# Fitting a nanobody to an Elizabethkingia ADP ribosyltransferase domain protein

The nanobody covers a mixed surface on its target, an ADP ribosyltransferase domain-containing protein from Elizabethkingia. Loops bearing serines and acidic residues lie alongside a helix with exposed hydrophobic side chains and strands that present tyrosine and arginine.

Target sequence: MTGFYSTQEKLMNEALEKLPVYESESLLYRIENLTDVQINEYYKVGKEITNKHFTSSSYDLFSIGEAMRKRKFTVLIRIESKNGKLIEAISTLKDEAEVIFKSNTTFYVDKFTENINPLDPFGSKIKTIIIKEK

Starting nanobody: DVQLVESGGGLVQAGGSLRLSCAASGFTFSKFGMYWGRQAPGKGREWVSFINSDGSYTNYASSVKGRFTISRDNAKNTLYLQMNNLKPEDTALYYCAKDPGQRWLGLGSWGQGTQVTVSS

Folding the sequences together gives this model.
């Protein structure tokens, strides 16, 4: 069982390695539904976090907005990428604008702020966490 | 400082076409995704279209898909919106916006806007 999951992780990381790197200076979008307790536990400013899982993100606000119209989210994560991979060449969905980070990627938690909600840019603010890939 | 200057708006009959331009300065235009947004009378602003930094990916609000085309010329630091088959509900002040990137400030990332008025 464990060996099977490790094999799938290795194959995915190998496939990701062959894909082009996201080169834009635009920060990537990721949205999460976290309580304040979870935010304080997981995203401590000035600390590093390592996500043992693959991290998914997008460079297109529309792609996030469409997915989130049906559910509530509480925090916007903005990611400064170094090695995030554009998966468009292997994706069956042309409209996703998805960038994936390999498993066990470490991020530095740079800033917490309340900022304009990009899904409601004229009405509301949302807790925003800026993280930088190490 | 980031500056975005829209032009190309005007009065047009329903079914007509307009092409909007957005002249960008103060940042490396080719490194950022860009958006068009609009604000109709009595309504909030809405996003209209997105184009990524090299122009290889575009997306549109459902209300304009198939009628509007976003494009960019990175050599001229200019963003475009071709609007065809215009409808009265497209009447709005149109803005371009830079993806916020590393400068996390909403101010200065939007232009002053160009008015589009579609008569029936």
């Amino acid at each position: 069982m464990t060996g099977f999951y490790s094999t799938q992780e290795k194959l995915m990381n190998e496939a990701l390695e062959k894909l082009p790197v996201y080169e834009s200076e635009s920060l990537l979008y990721r949205i999460e539904n976290l309580t304040d307790v979870q935010i304080n536990e997981y995203y401590k400013v000035g600390k590093e976090i390592t996500n043992k899982h693959f991290t998914s993100s997008s460079y297109d606000l529309f792609s996030i907005g469409e997915a989130m119209r049906k559910r509530k989210f509480t925090v916007l994560i903005r990611i400064e990428s170094k090695n995030g991979k554009l998966i468009e060449a292997i994706s069956t969905l042309k409209d996703e604008a998805e960038v994936i980070f390999k498993s066990n990627t470490t991020f530095y938690v740079d800033k917490f702020t309340e900022n304009i909600n990009p899904l409601d840019p004229f009405g509301s603010k949302i807790k925003t966490i800026i993280i930088k890939e190490k | 400082d980031v500056q975005l200057v829209e032009s190309g708006g005007g009065l047009v009959q329903a079914g007509g076409s307009l092409r909007l331009s957005c002249a960008a300065s103060g940042f490396t235009f080719s490194k950022f995704g860009m958006y068009w947004g609009r604000q109709a009378p009595g309504k909030g602003r809405e996003w209209v279209s997105f184009i990524n930094s090299d122009g290889s990916y575009t997306n549109y609000a459902s209300s304009v898909k198939g009628r509007f085309t976003i494009s960019r010329d990175n050599a001229k630091n200019t963003l475009y919106l071709q609007m065809n088959n215009l409808k009265p509900e497209d009447t709005a002040l149109y803005y371009c916006a830079k993806d916020p990137g590393q400068r996390w400030l909403g101010l200065g990332s939007w232009g002053q806007g160009t008015q589009v008025t579609v008569s029936s």

Numbering is sequential along each chain and follows no antibody scheme. Of the nanobody's binding loops, CDR1 runs along target Ser24 to Ser26, CDR2 covers target Tyr59 and Asp60, and CDR3 reaches target Tyr29 and Arg78.

Every structure here, like every gain, loss or tie, is computed rather than measured. All mutations are in the nanobody, and each variant is built on the baseline, the best design so far.

## 1. Tyr57→Arg

In CDR2, Tyr57 lies against target Tyr59, Asp60, Asp95 and Ala97, hydrogen bonding to Asp60 and the Asp95 backbone. The variant is predicted to associate less readily than the baseline and is set aside. No reliable pose emerges, but positive charge near these aspartates is apparently not enough to replace the tyrosine.

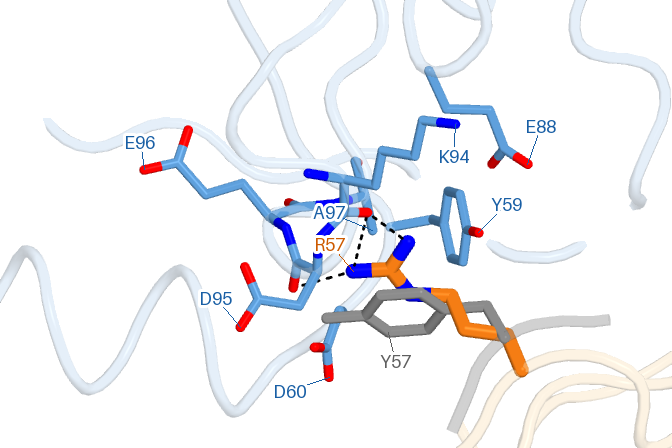
Tyr57→Arg, with the old side chain gray, the new one orange, and target residues including Tyr59, Asp60 and Asp95 blue. Here and below, any dashes link polar atoms that lie close in one sampled model; the discussion ignores those that don't recur across predictions.

## 2. Tyr57→Val

Valine replaces the same ring, which spans target Asp60 and Asp95, with a short, branched side chain. Predicted binding worsens, and tyrosine stays. The new contacts are uncertain, although valine probably lacks the reach and has no polar group to offer.

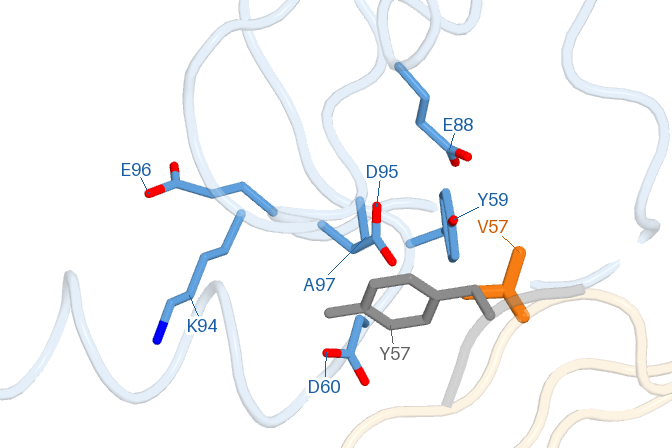
Tyr57→Val beside target Tyr59, Asp60, Asp95 and Ala97.

## 3. Tyr57→Met

Methionine puts a long, flexible side chain where tyrosine meets target Tyr59 and Asp60. The modelled complex binds less tightly than the baseline, which is retained. The pose is unresolved; a reasonable inference is that hydrophobic length cannot stand in for the ring and its hydrogen bonding.

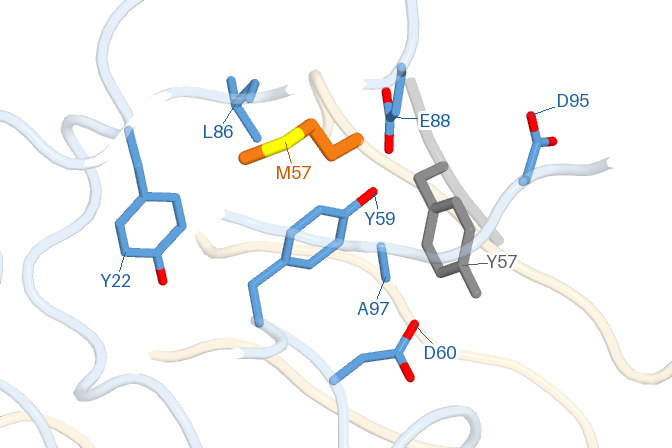
Tyr57→Met near target Tyr22, Tyr59, Asp60 and Asp95.

## 4. Ser53→His

Ser53, also in CDR2, only grazes target Ser24. The predicted result is improved binding, and His53 joins the baseline. Its ring rests against target Ser24, suggesting that the larger side chain fills a gap that serine leaves open.

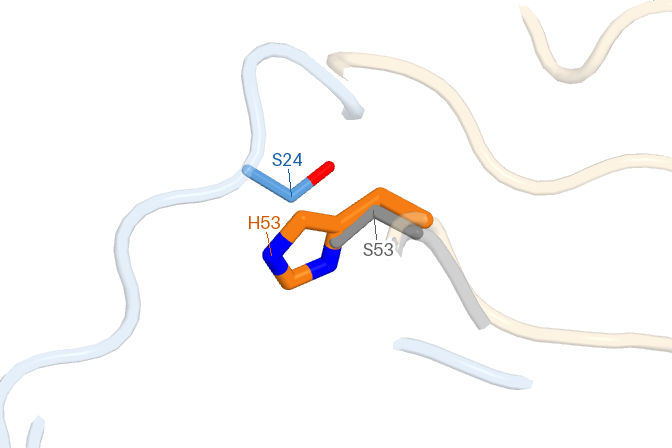
Ser53→His next to target Ser24.

## 5. Asp99→Gly

In the current baseline, Asp99 of CDR3 touches target Ser26 and hydrogen bonds to both Ser26 and Tyr29. The glycine variant is expected to associate far less readily and is dropped. It cannot be placed with confidence. Removing the carboxylate probably costs a polar anchor, and glycine may also loosen the loop.

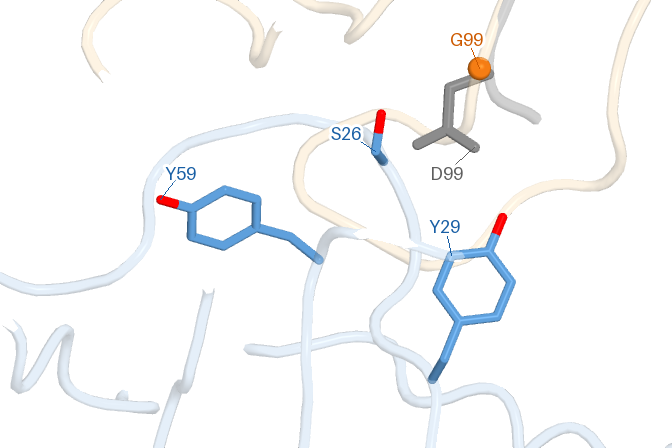
Asp99→Gly laid onto the earlier design's pose, with target Ser26, Tyr29 and Tyr59.

## 6. Asn59→Ala/Leu107→Val

Asn59 in CDR2 hydrogen bonds to target Asp60, while Leu107 in CDR3 leans on target Ile116. Computed binding worsens sharply, and neither mutation is kept. There is no dependable pose. Alanine forfeits the side-chain hydrogen bond and valine may fall short of its partner, but the loss cannot be apportioned between them.

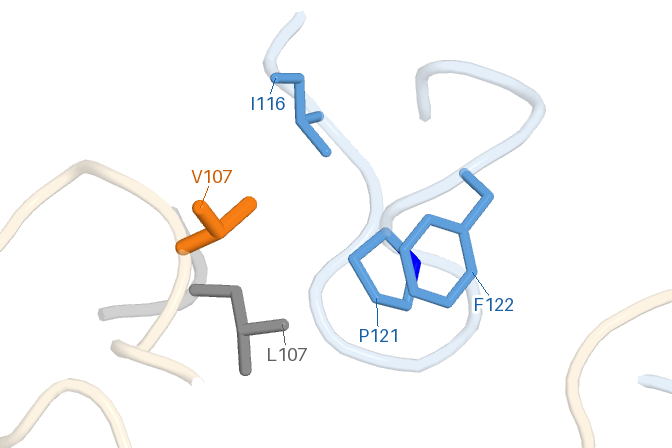
Leu107→Val with target Ile116, Pro121 and Phe122.

## 7. Asn59→Ser

Here only Asn59, the partner of target Asp60, changes. The complex is predicted to bind less tightly than the baseline, so asparagine remains. The geometry is uncertain, but serine, though polar, may be too short to reach the carboxylate.

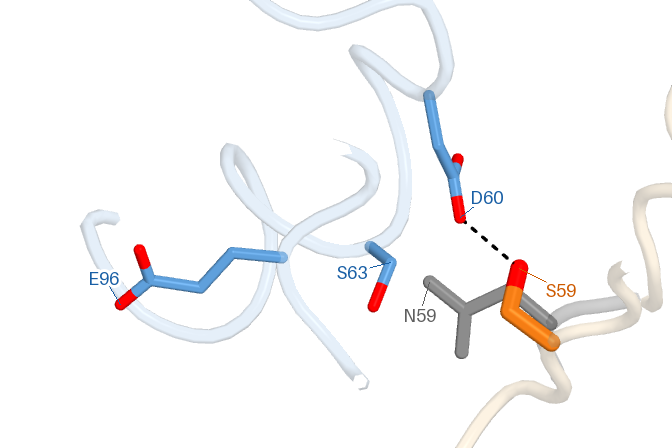
Asn59→Ser near target Asp60, Ser63 and Glu96.

## 8. Asp99→Glu

This mutation lengthens the acid that bonds to target Ser26 and Tyr29. The prediction is poorer binding, and the baseline stands. Glu99 still touches and bonds to target Ser26 but loses Tyr29. Because the charge is unchanged, the placement of the carboxylate appears to matter.

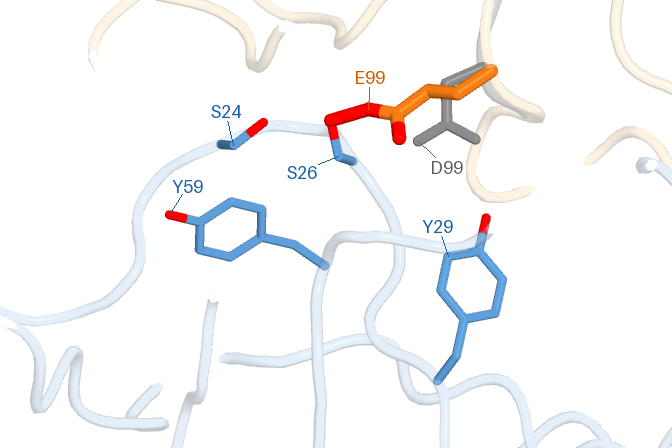
Asp99→Glu among target Ser24, Ser26, Tyr29 and Tyr59.

## 9. Leu107→Ile

Leu107, in contact with target Ile116, gives way to its isomer. The variant is expected to associate about as readily as the baseline, which keeps leucine. Ile107 meets the same target residue, so this hydrophobic contact seems to tolerate a change in branching.

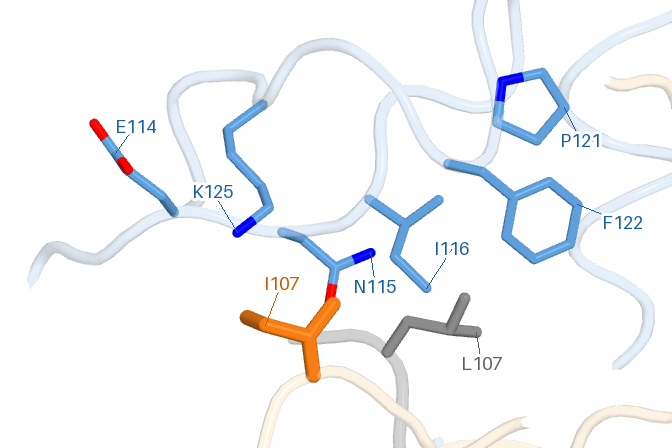
Leu107→Ile beside target Asn115, Ile116, Pro121 and Phe122.

## 10. Tyr57→Lys

Tyr57 now contacts target Tyr59, Asp60 and Asp95 through Ala97, with a hydrogen bond to Asp60. Modelled binding with lysine worsens, and the mutation is discarded. Lys57 retains target Tyr59, Asp95 and Ala97 but gives up Asp60 and Glu96. Elsewhere, nanobody Trp104 gains contact with target Ile116, and nanobody Asp99 loses its bond to target Tyr29. The missing hydrogen bonds plausibly outweigh the added packing.

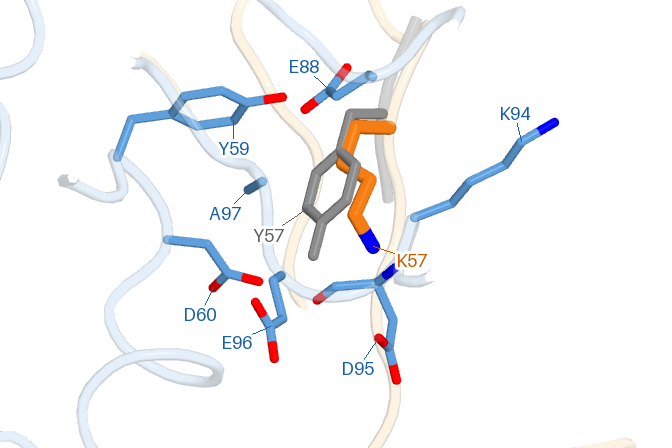
Tyr57→Lys with target Tyr59, Asp60, Asp95 and Ala97.

## 11. Gly33→Ala

Gly33 in CDR1 hydrogen bonds through its backbone to target Ser26. The computed complex binds less tightly than the baseline, so alanine is not adopted. Ala33 preserves that bond and adds no new partner, leaving the decline unexplained by the contacts.

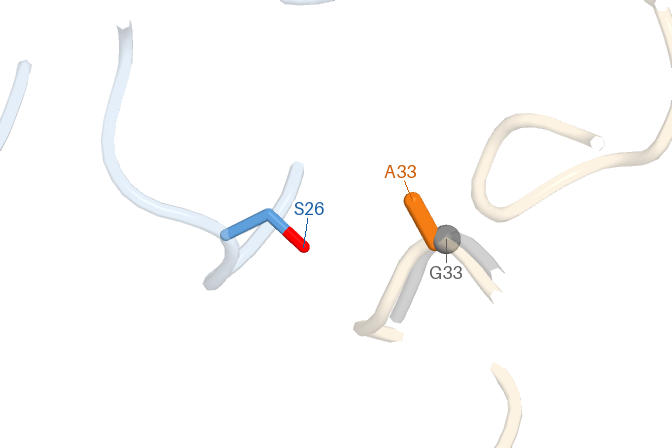
Gly33→Ala next to target Ser26.

## 12. Phe50→Met/Gln102→Asn

Phe50 in CDR2 covers target Tyr59 and Asp60, and Gln102 in CDR3 touches target Leu27 and Glu80. The estimate is much poorer binding, and both mutations are set aside. No trustworthy pose results. Loss of the flat aromatic face, shortening of the amide side chain, or both could be responsible.

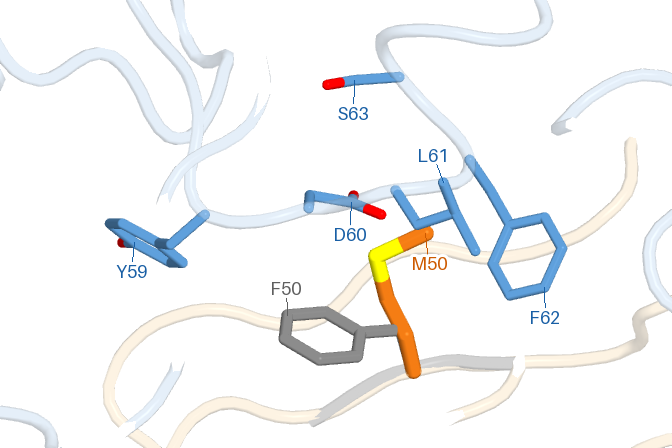
Phe50→Met laid onto the earlier design's pose, with target Tyr59 through Ser63.

## 13. Leu105→Tyr

Leu105 in CDR3 makes only glancing contact with target Asn115. The variant is predicted to associate far more readily and becomes the baseline.

Tyr105 itself has no consistent partner, but the nanobody shifts on the target. Its framework residue Arg45 trades packing against target Phe122 for a backbone-to-backbone hydrogen bond with Pro121. Its Asp99 loses the bond to target Ser26 and gains a salt bridge with target Arg78. The benefit may therefore come indirectly, through this repositioning.

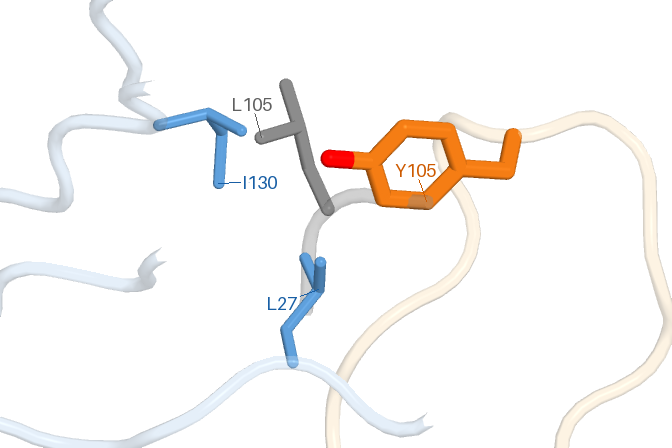
Leu105→Tyr, with the old binder laid onto the new pose, near target Leu27 and Ile130.

## 14. Tyr57→Arg

In the shifted pose, Tyr57 contacts target Tyr59, Asp60, Asp95 and Ala97, bonding to Asp60 and the Asp95 backbone. Predicted binding with arginine worsens greatly, and the baseline is unchanged.

Arg57 bonds to the backbone of target Lys94 and Asp95 and lies against Tyr59 and Asp95 through Ala97, but misses Asp60. The pose moves again, and nanobody Arg45 exchanges its bond with target Pro121 for contact with Phe122. Either lost bond could contribute.

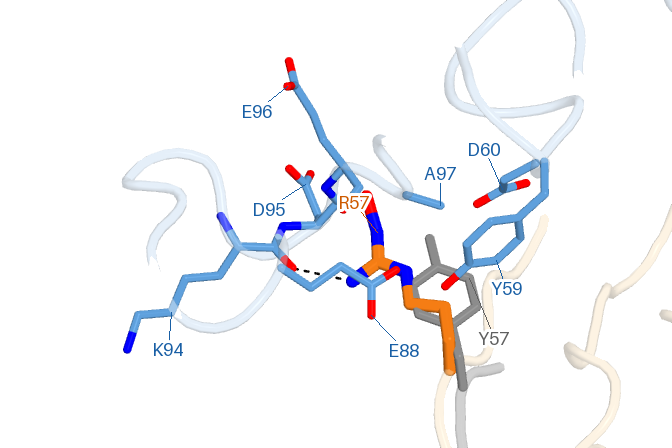
Tyr57→Arg among target Tyr59, Asp60, Lys94 and Asp95.

## 15. Gly33→His/Tyr57→Arg

Gly33 offers only its backbone bond to target Ser26, while Tyr57 links target Asp60 and Asp95. The complex is predicted to bind more tightly than the baseline, and both mutations are kept.

His33 retains the backbone bond, hydrogen bonds to target Tyr22, and nestles against Tyr22, Ser26 and Tyr59. Arg57 now forms a salt bridge with target Asp60 and bonds to Ser63 and the Lys94 and Asp95 backbone. Nanobody Trp47 moves from target Phe62 to Leu61, and nanobody Asn52 leaves target Tyr59.

Arginine alone fares far worse on the same baseline, so histidine makes the difference, perhaps through its own contacts and by helping arginine reach target Asp60. Histidine alone is untested, so whether it needs arginine is unknown.

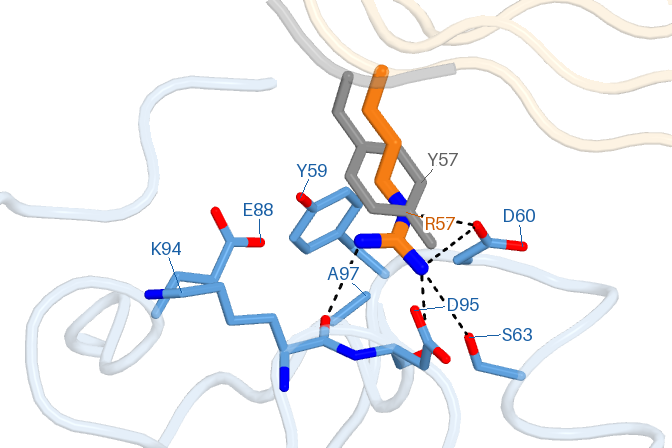
Tyr57→Arg in the paired variant, with target Asp60, Ser63, Lys94 and Asp95.

## What the target asks of a binder

The best design is variant 15, carrying Gly33→His/Ser53→His/Tyr57→Arg/Leu105→Tyr. Its interface is modelled with confidence, and its predicted binding is far better than that of the start.

Final sequence: DVQLVESGGGLVQAGGSLRLSCAASGFTFSKFHMYWGRQAPGKGREWVSFINHDGSRTNYASSVKGRFTISRDNAKNTLYLQMNNLKPEDTALYYCAKDPGQRWYGLGSWGQGTQVTVSS

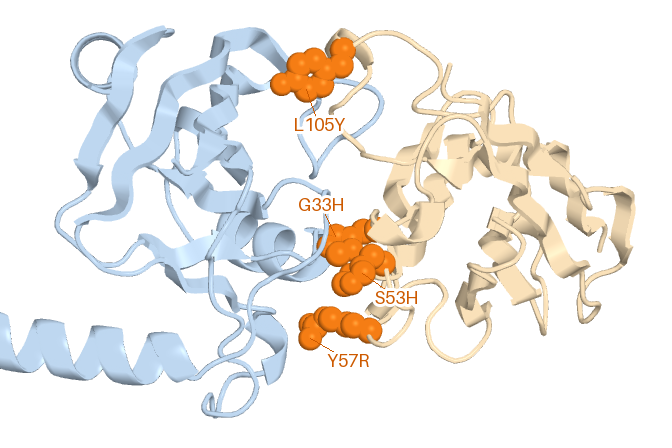
The whole final complex, with the target pale blue, the binder pale orange, and side chains that differ from the start as orange spheres.

The predictions favor a CDR2 that surrounds target Tyr59 and Asp60, with aromatic Phe50 for packing, the amide of Asn59 for hydrogen bonding, and a residue 57 that engages both Asp60 and the target backbone near Asp95. Tyrosine serves there, as does arginine when accompanied by His33. Histidines at nanobody positions 33 and 53 suit the target loop from Tyr22 to Ser26.

In CDR3, they favor aspartate at 99, facing target Arg78, and tyrosine at 105, with leucine or isoleucine at 107. In the final model, nanobody Tyr105 touches target Ile130, and nanobody Trp104 spreads over target Lys111, Thr113, Asn115 and Ile130.

The predictions disfavor removing or lengthening the acid at nanobody position 99, serine at 59, alanine at 33, and valine, methionine, lysine or unaccompanied arginine at 57. Both Asn59→Ala/Leu107→Val and Phe50→Met/Gln102→Asn are strongly disfavored as pairs. On this surface, a complementary charge appears useful only when the surrounding residues let it reach its partner.